Q: What is the target, and where is the site?

A: It is a pyrin domain-containing protein from Durocryptodira, a group of turtles, possibly just one domain of that protein. The site spans two helical stretches and the loop between them. The binder is a helical minibinder of 91 residues.

Q: The target sequence is: MSRKTPTDVLLQGLEDLAEQDFKKFIHKLPEFVFDDKPSIPWSKLEKADRIDAARLLKEHYGQESAVAVAIKIFSTLNLNNSAVKLEQEKETGKKIQSDSDS

The starting binder is: SQLEQLQRQISEIFDILYGLFLIAREQGSERLVQKIDQLRQRLHRAAVILVRAERQNPRQQQRAIREIRRQIRIVMREARRVRRALLRLIQ

Predicted structure:
Amino acid sequence: MSRKTPTDVLLQGLEDLAEQDFKKFIHKLPEFVFDDKPSIPWSKLEKADRIDAARLLKEHYGQESAVAVAIKIFSTLNLNNSAVKLEQEKETGKKIQSDSDS
Amino acid sequence: SQLEQLQRQISEIFDILYGLFLIAREQGSERLVQKIDQLRQRLHRAAVILVRAERQNPRQQQRAIREIRRQIRIVMREARRVRRALLRLIQ
């Protein structure tokens, strides 16, 4: 069984969204607050598909933080099933890694 | 609360700016696209202040609220100027 990277988890979460929910997700990114970091501008996102969005999130926020950002945006949009699923996939990665370290 | 009201107001203004962005892009006005992005950045900085204020004491919160309101007034004034400029391009 292959281990998923945070980017793979993020892409799966975005691909699972209905098109209208993905558009809402994209629309929320330029206003989203994460630490003091500048947000991604609309011009970079206007033609982004789900693969582009995952890449931009990874590049802009970092591989680990990109998943956390997506979870928070899903919650803000009341996409709670999507947020729970993404959190579970993230926690599965942590649980496997923690068991290995012990 | 005042922070919750400001949060909703900031979200509404982002929607206004997004609408202006779509129009400016459709009209091919790179200058207005850039101006709208500057307003988005200013509004985003106000949103950062708001998120931080949620964990601050009441005195710090009142200072943050005043600053957020000041930024909102600036963004809305400039957004109206952008809207007027876009209406002239559509004519």

How do they meet?

A: The binder's first helix lies against target H27, E31, W42, S43 and E46, while its second follows the target's P30 and the loop from F32 to P41. All structures and binding changes here are computed, coming from a model's assessment of each variant's interface with nothing measured.

Q: With the starting binder as the current lead, what does the replacement R25->F do?

A: The predicted effect is strongly negative. Binder R25, on the first helix, packs against target E46 and forms a salt bridge with it. Phenylalanine cannot pair charges, which may matter here, but the variant has no reliable placement from which to read new contacts.

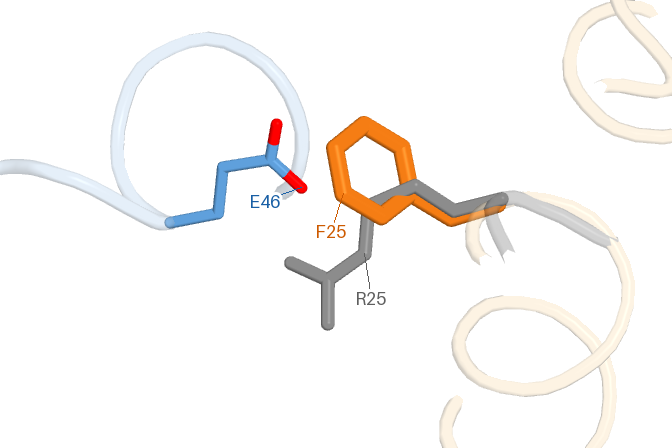
R25->F near target E46, overlaid on the lead's pose, with old side chains gray, new ones orange and target residues blue. Each close-up shows one of several predicted models, with close polar atoms joined by dashes; only those that persist from model to model count as bonds in the text.

Q: What about G19->A + R25->F?

A: This is expected to be a much weaker binder, again without a dependable pose. Binder G19 has no steady target contact. Alanine generally suits a helix better than glycine, but it does not rescue the replacement at position 25.

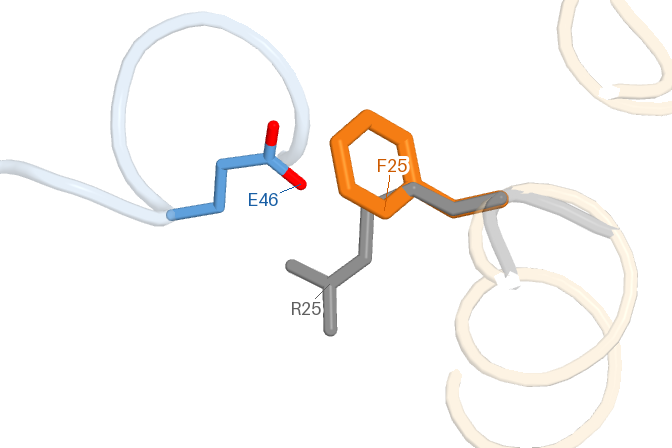
R25->F beside target E46, overlaid on the lead's pose.

Q: And S11->Y + R25->I?

A: The predicted effect is very negative, and the placement is uncertain. Binder S11 only grazes target K28 and E31, and tyrosine adds considerable bulk there. Isoleucine gives up the salt bridge to target E46, a loss common to every step so far.

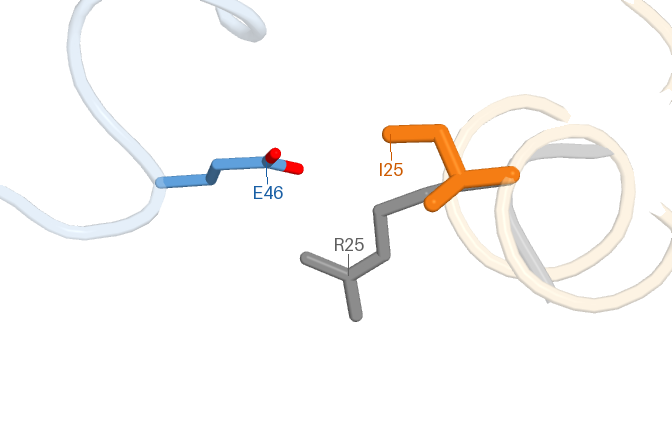
R25->I beside target E46, overlaid on the lead's pose.

Q: How does Y18->D + R40->V + R52->N fare?

A: A far weaker binder is expected, with no trustworthy pose. Binder Y18 packs against target H27 and W42. On the second helix, binder R40 hydrogen-bonds to target S39 and the P30 backbone and rests on P41 and W42, while binder R52 forms a salt bridge with target D36. All three side chains shrink and change charge, so blame cannot be assigned.

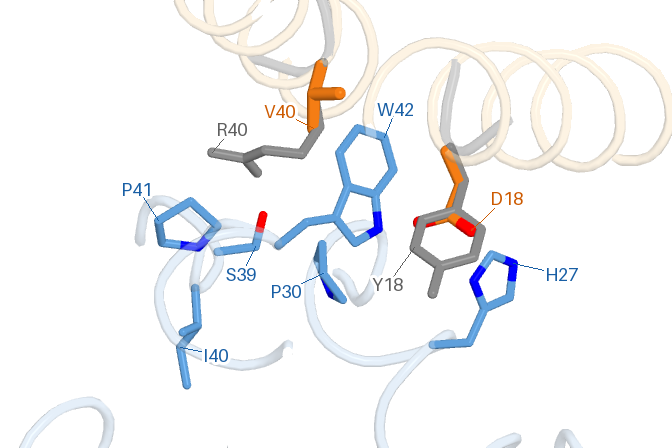
R40->V + Y18->D around target H27, P30, S39 and W42, overlaid on the lead's pose.

Q: What follows from R40->Q + H44->Q?

A: The predicted effect is strongly negative. Binder Q40 keeps the arginine's hydrogen bonds and packing. Binder Q44 still touches target P38 and S39, but loses the histidine's packing on E31 and trades a backbone hydrogen bond to F32 for one to K37. Binder D15 also ends up near the like-charged target E31. Losing the histidine ring may contribute, though it is not tested alone.

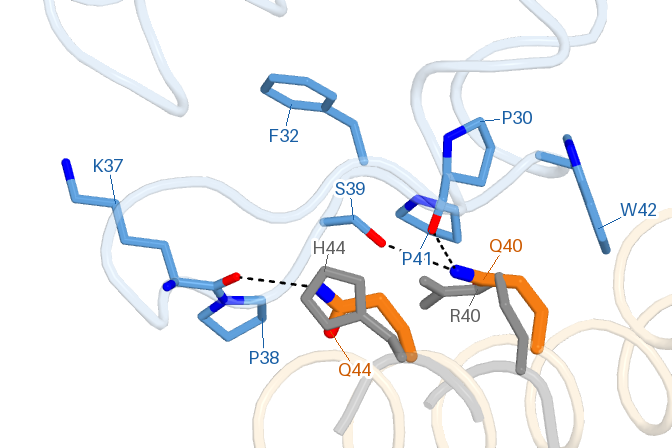
H44->Q + R40->Q with target P30, F32, K37, S39 and W42.

Q: What happens with D15->L + H44->E + V51->Y?

A: It is expected to be a much weaker binder, and its position is unresolved. Leucine cannot make binder D15's hydrogen bond to target H27. Glutamate at 44 brings negative charge near target E31, and tyrosine is large for the spot where binder V51 meets target V33. Any of these could hurt.

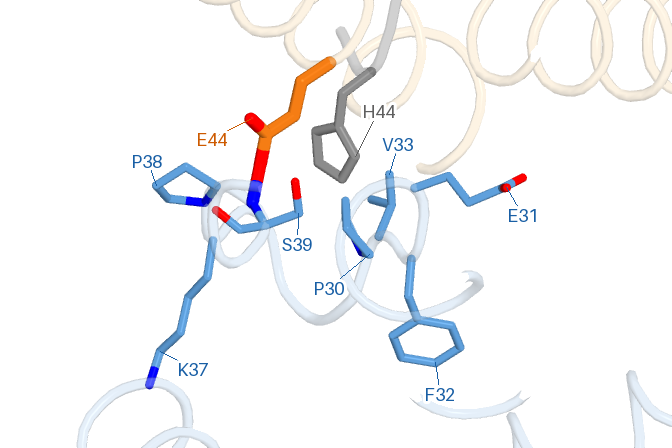
H44->E among target E31, F32, V33, P38 and S39.

Q: What about Q41->E alone?

A: Its predicted effect is sharply negative, leaving no reliable pose. Binder Q41, on the second helix, has no steady target contact, so the contacts do not explain this.

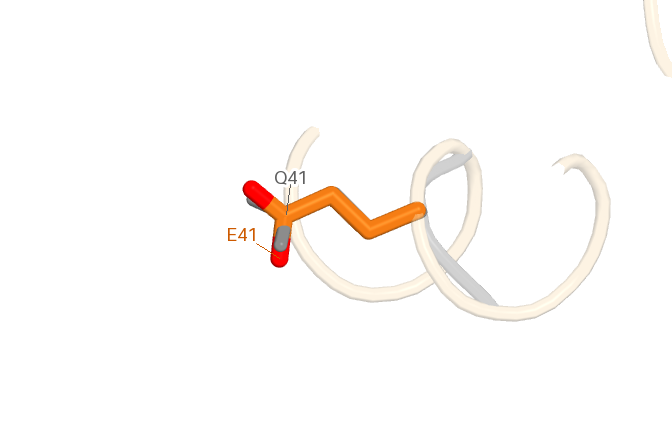
Q41->E overlaid on the lead's pose, with no target residue near enough to draw.

Q: And D15->R + L17->A + A47->I?

A: Expect a far weaker binder, which the model cannot place with confidence. Arginine reverses the charge facing target H27, alanine removes most of the side chain with which binder L17 meets target W42, and isoleucine enlarges a residue that just brushes target V33. Their effects cannot be separated.

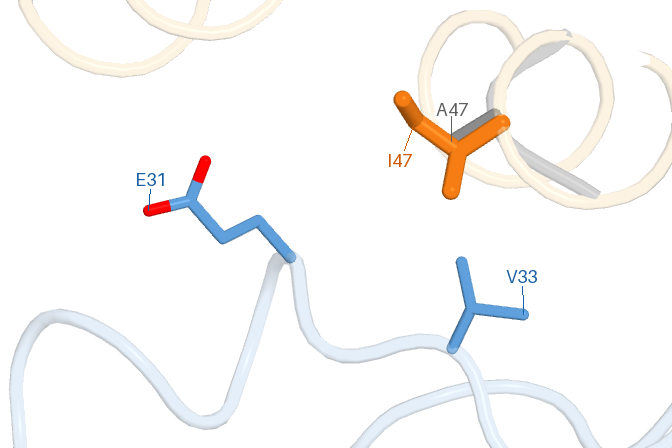
A47->I near target E31 and V33, overlaid on the lead's pose.

Q: What does G19->A + R40->A + A47->K do?

A: The predicted effect is positive, and this becomes the current lead. Binder K47 goes beyond the alanine's light touch, packing on target V33, forming a salt bridge with E31 and hydrogen-bonding to its backbone. Binder A40 gives up the arginine's hydrogen bonds but still meets target W42, while binder A19 has no steady contact.

Binder I36 now packs on target W42 too, and binder F21 reaches target E46, although binder R25 sits near the like-charged target K47. The new charge pair and extra packing plausibly help, but no single replacement can take the credit.

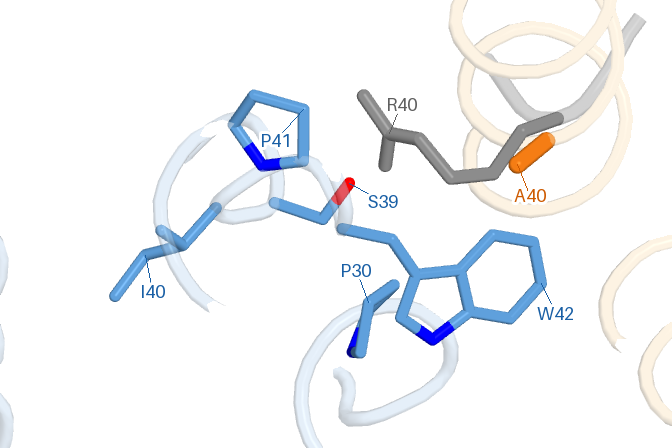
R40->A with target P30, S39, P41 and W42.

Q: From that lead, how does R25->L + Q41->N + V48->P do?

A: A much weaker binder is expected, with no settled pose. Leucine drops the salt bridge to target E46, and asparagine shortens a residue that skims target S39 and P41. Binder V48 packs on target V33, and proline there could also disrupt the second helix.

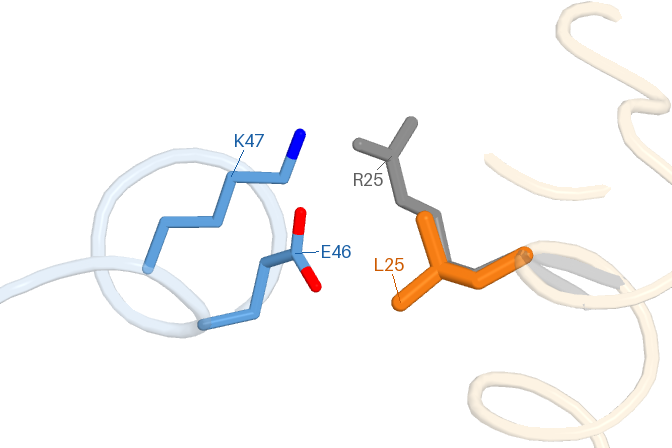
R25->L near target E46 and K47, overlaid on the lead's pose.

Q: What about F14->S + H44->R?

A: The predicted effect is very negative, and no dependable complex emerges. Serine removes the ring that binder F14 lays against target E31 and W42. Arginine puts a long, charged chain where binder H44 fits against the target loop. Either could be responsible.

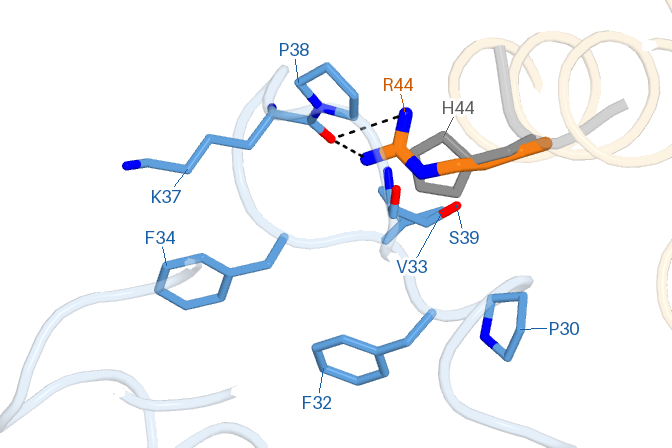
H44->R with target P30, F32, V33, P38 and S39.

Q: And A40->V + R52->P?

A: This is expected to be a weaker binder. Binder V40 still packs on target W42, but P52 loses the salt bridge to target D36. Binder F14 also loses contact with target W42, and binder D15 its hydrogen bond to target H27. These losses seem to outweigh gains that include hydrogen bonds from binder Q41 to target S39.

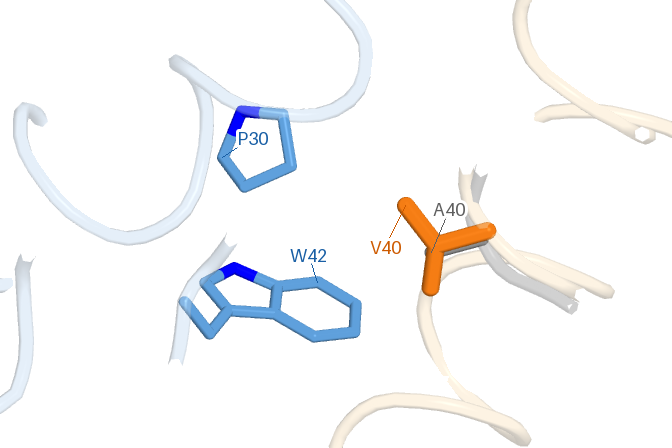
A40->V beside target P30 and W42.

Q: What comes of S11->W + D15->N?

A: The predicted effect is negative. Despite its size, binder W11 only grazes target K28 and E31, as the serine does. Binder N15 removes a negative charge near target E31 but loses the hydrogen bond to H27, which may be the greater cost. Binder Q41 again bonds to target S39 without offsetting the decline.

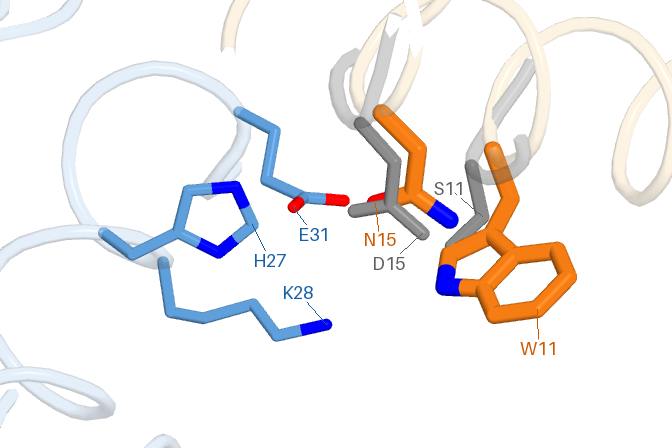
D15->N + S11->W with target H27, K28 and E31.

Q: How does Q41->E + I49->V fare?

A: It is expected to be a stronger binder and becomes the current lead. Where the glutamine makes only glancing contact, binder E41 packs on target P38 and hydrogen-bonds to both the side chain and backbone of S39. Binder H44 exchanges its bond to the target's F32 backbone for bonds to the P30 and K37 backbones, and gains packing on V33. Position 49 has no steady contact before or after.

A carboxylate accepts hydrogen bonds well, which could suit this loop. Yet Q41->E alone is strongly negative in the starting binder, so any benefit apparently depends on the earlier replacements or on I49->V.

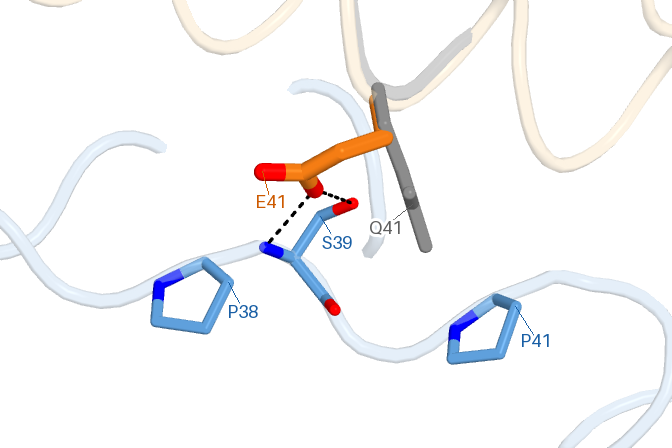
Q41->E with target P38, S39 and P41.

Q: What about F21->L + D37->F?

A: The predicted effect is strongly negative, with the placement left in doubt. Binder F21 spreads across target W42, S43 and E46, a patch leucine may cover less well. Binder D37 packs on target P41 and hydrogen-bonds to S43 and the backbone of W42 and S43, bonds a phenylalanine side chain cannot make.

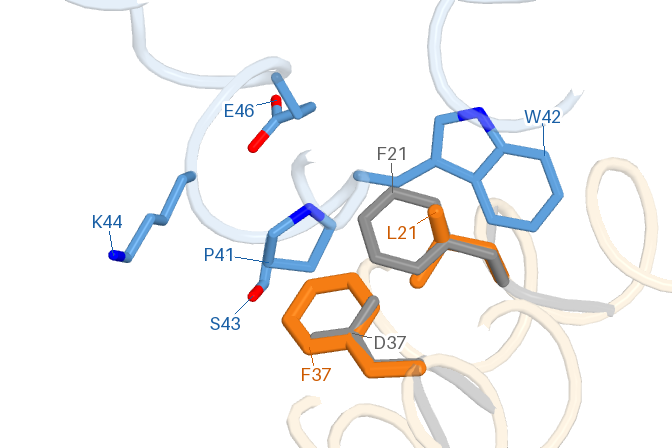
D37->F + F21->L around target P41, W42, S43 and E46, overlaid on the lead's pose.

Q: And F14->L + L17->M + Y18->M?

A: A far weaker binder is expected, lacking a reliable pose. All three original residues pack on target W42, and binder Y18 also meets target H27. The replacements are hydrophobic but remove two aromatic rings, suggesting that shape matters as well as greasiness.

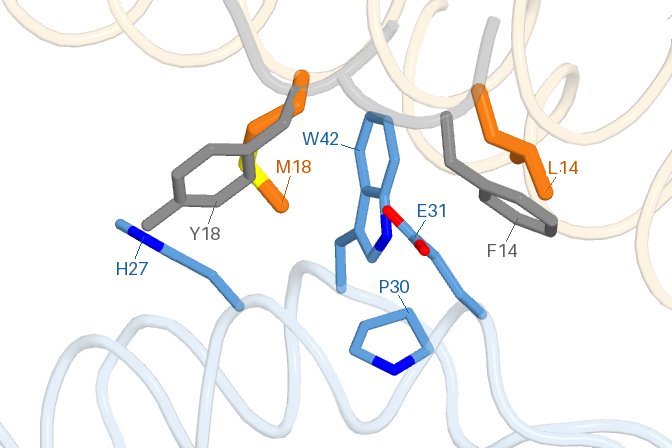
Y18->M + F14->L with target H27, P30, E31 and W42.

Q: What does R25->F do in the current lead?

A: The predicted effect is positive, and the variant takes over as the current lead. Binder F25 gives up the salt bridge to target E46 but packs against both E46 and the target's K47, whose side chains offer hydrocarbon stretches to a ring.

The same replacement is strongly negative in the starting binder. Perhaps the added contacts along the second helix now hold the pose well enough to make the salt bridge dispensable.

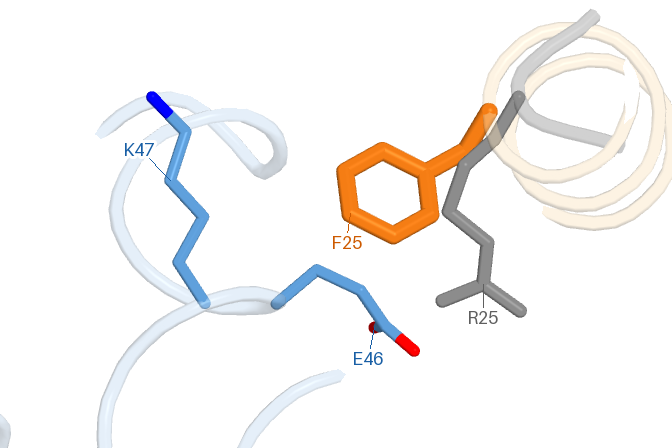
R25->F against target E46 and K47.

Q: How about L17->R + L22->F?

A: This is expected to be a much weaker binder, with no convincing placement. Arginine puts a charge where binder L17 packs on target W42, possibly disturbing that hydrophobic cluster. Phenylalanine enlarges binder L22, which only brushes target E46. Neither is tested alone.

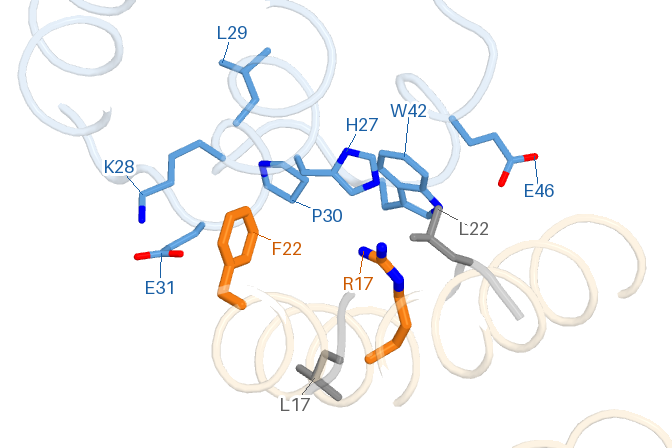
L17->R + L22->F around target H27, E31, W42 and E46.

Q: And S11->D + F14->Y + L17->K?

A: The predicted effect is very negative, and the pose is uncertain. In the current lead, binder S11 hydrogen-bonds to target E31, which aspartate might repel. Tyrosine adds a hydroxyl and lysine a charge to residues that pack on target W42, so several causes are possible.

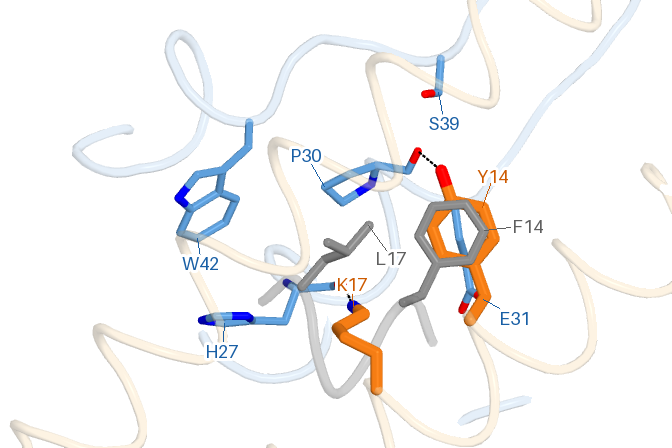
F14->Y + L17->K with target H27, P30, E31 and W42.

Q: Which design is best overall?

A: The one carrying G19->A + R25->F + R40->A + Q41->E + A47->K + I49->V. It has a confidently modelled interface and is expected to be a far stronger binder than the start.

Its sequence is: SQLEQLQRQISEIFDILYALFLIAFEQGSERLVQKIDQLAERLHRAKVVLVRAERQNPRQQQRAIREIRRQIRIVMREARRVRRALLRLIQ

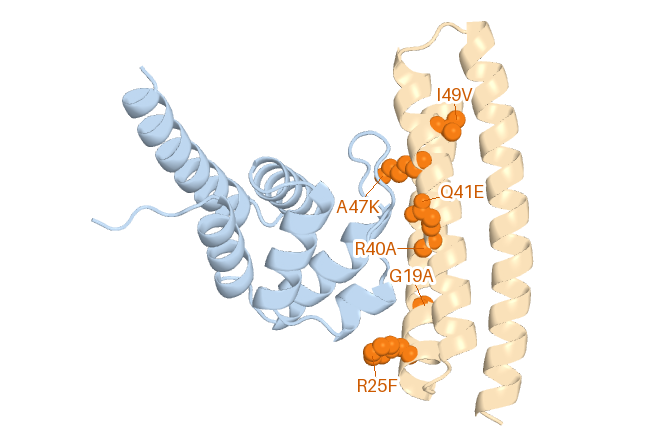
The final complex, with the target pale blue, the binder pale orange and side chains that differ from the start as orange spheres.

Q: What does this target want from a binder?

A: The predictions favor a hydrophobic cradle for target W42, made of aromatic F14, Y18 and F21, aliphatic L17 and I36, and a small A40 on the binder. Polar partners surround it: binder S11 and K47 for target E31, binder D15 for target H27 and K28, binder D37 for target S43, and binder R52 for target D36. Along the target loop, they favor binder E41 and H44 for hydrogen bonding, with V48 and V51 against target V33.

They disfavor variants that strip rings from the cradle, put a charge at binder position 17, replace D15 or H44, or insert proline into the second helix, although all of that evidence comes from combined replacements. Context matters too: the predictions favor binder F25 and E41 only alongside other changes, and disfavor either alone in the starting binder.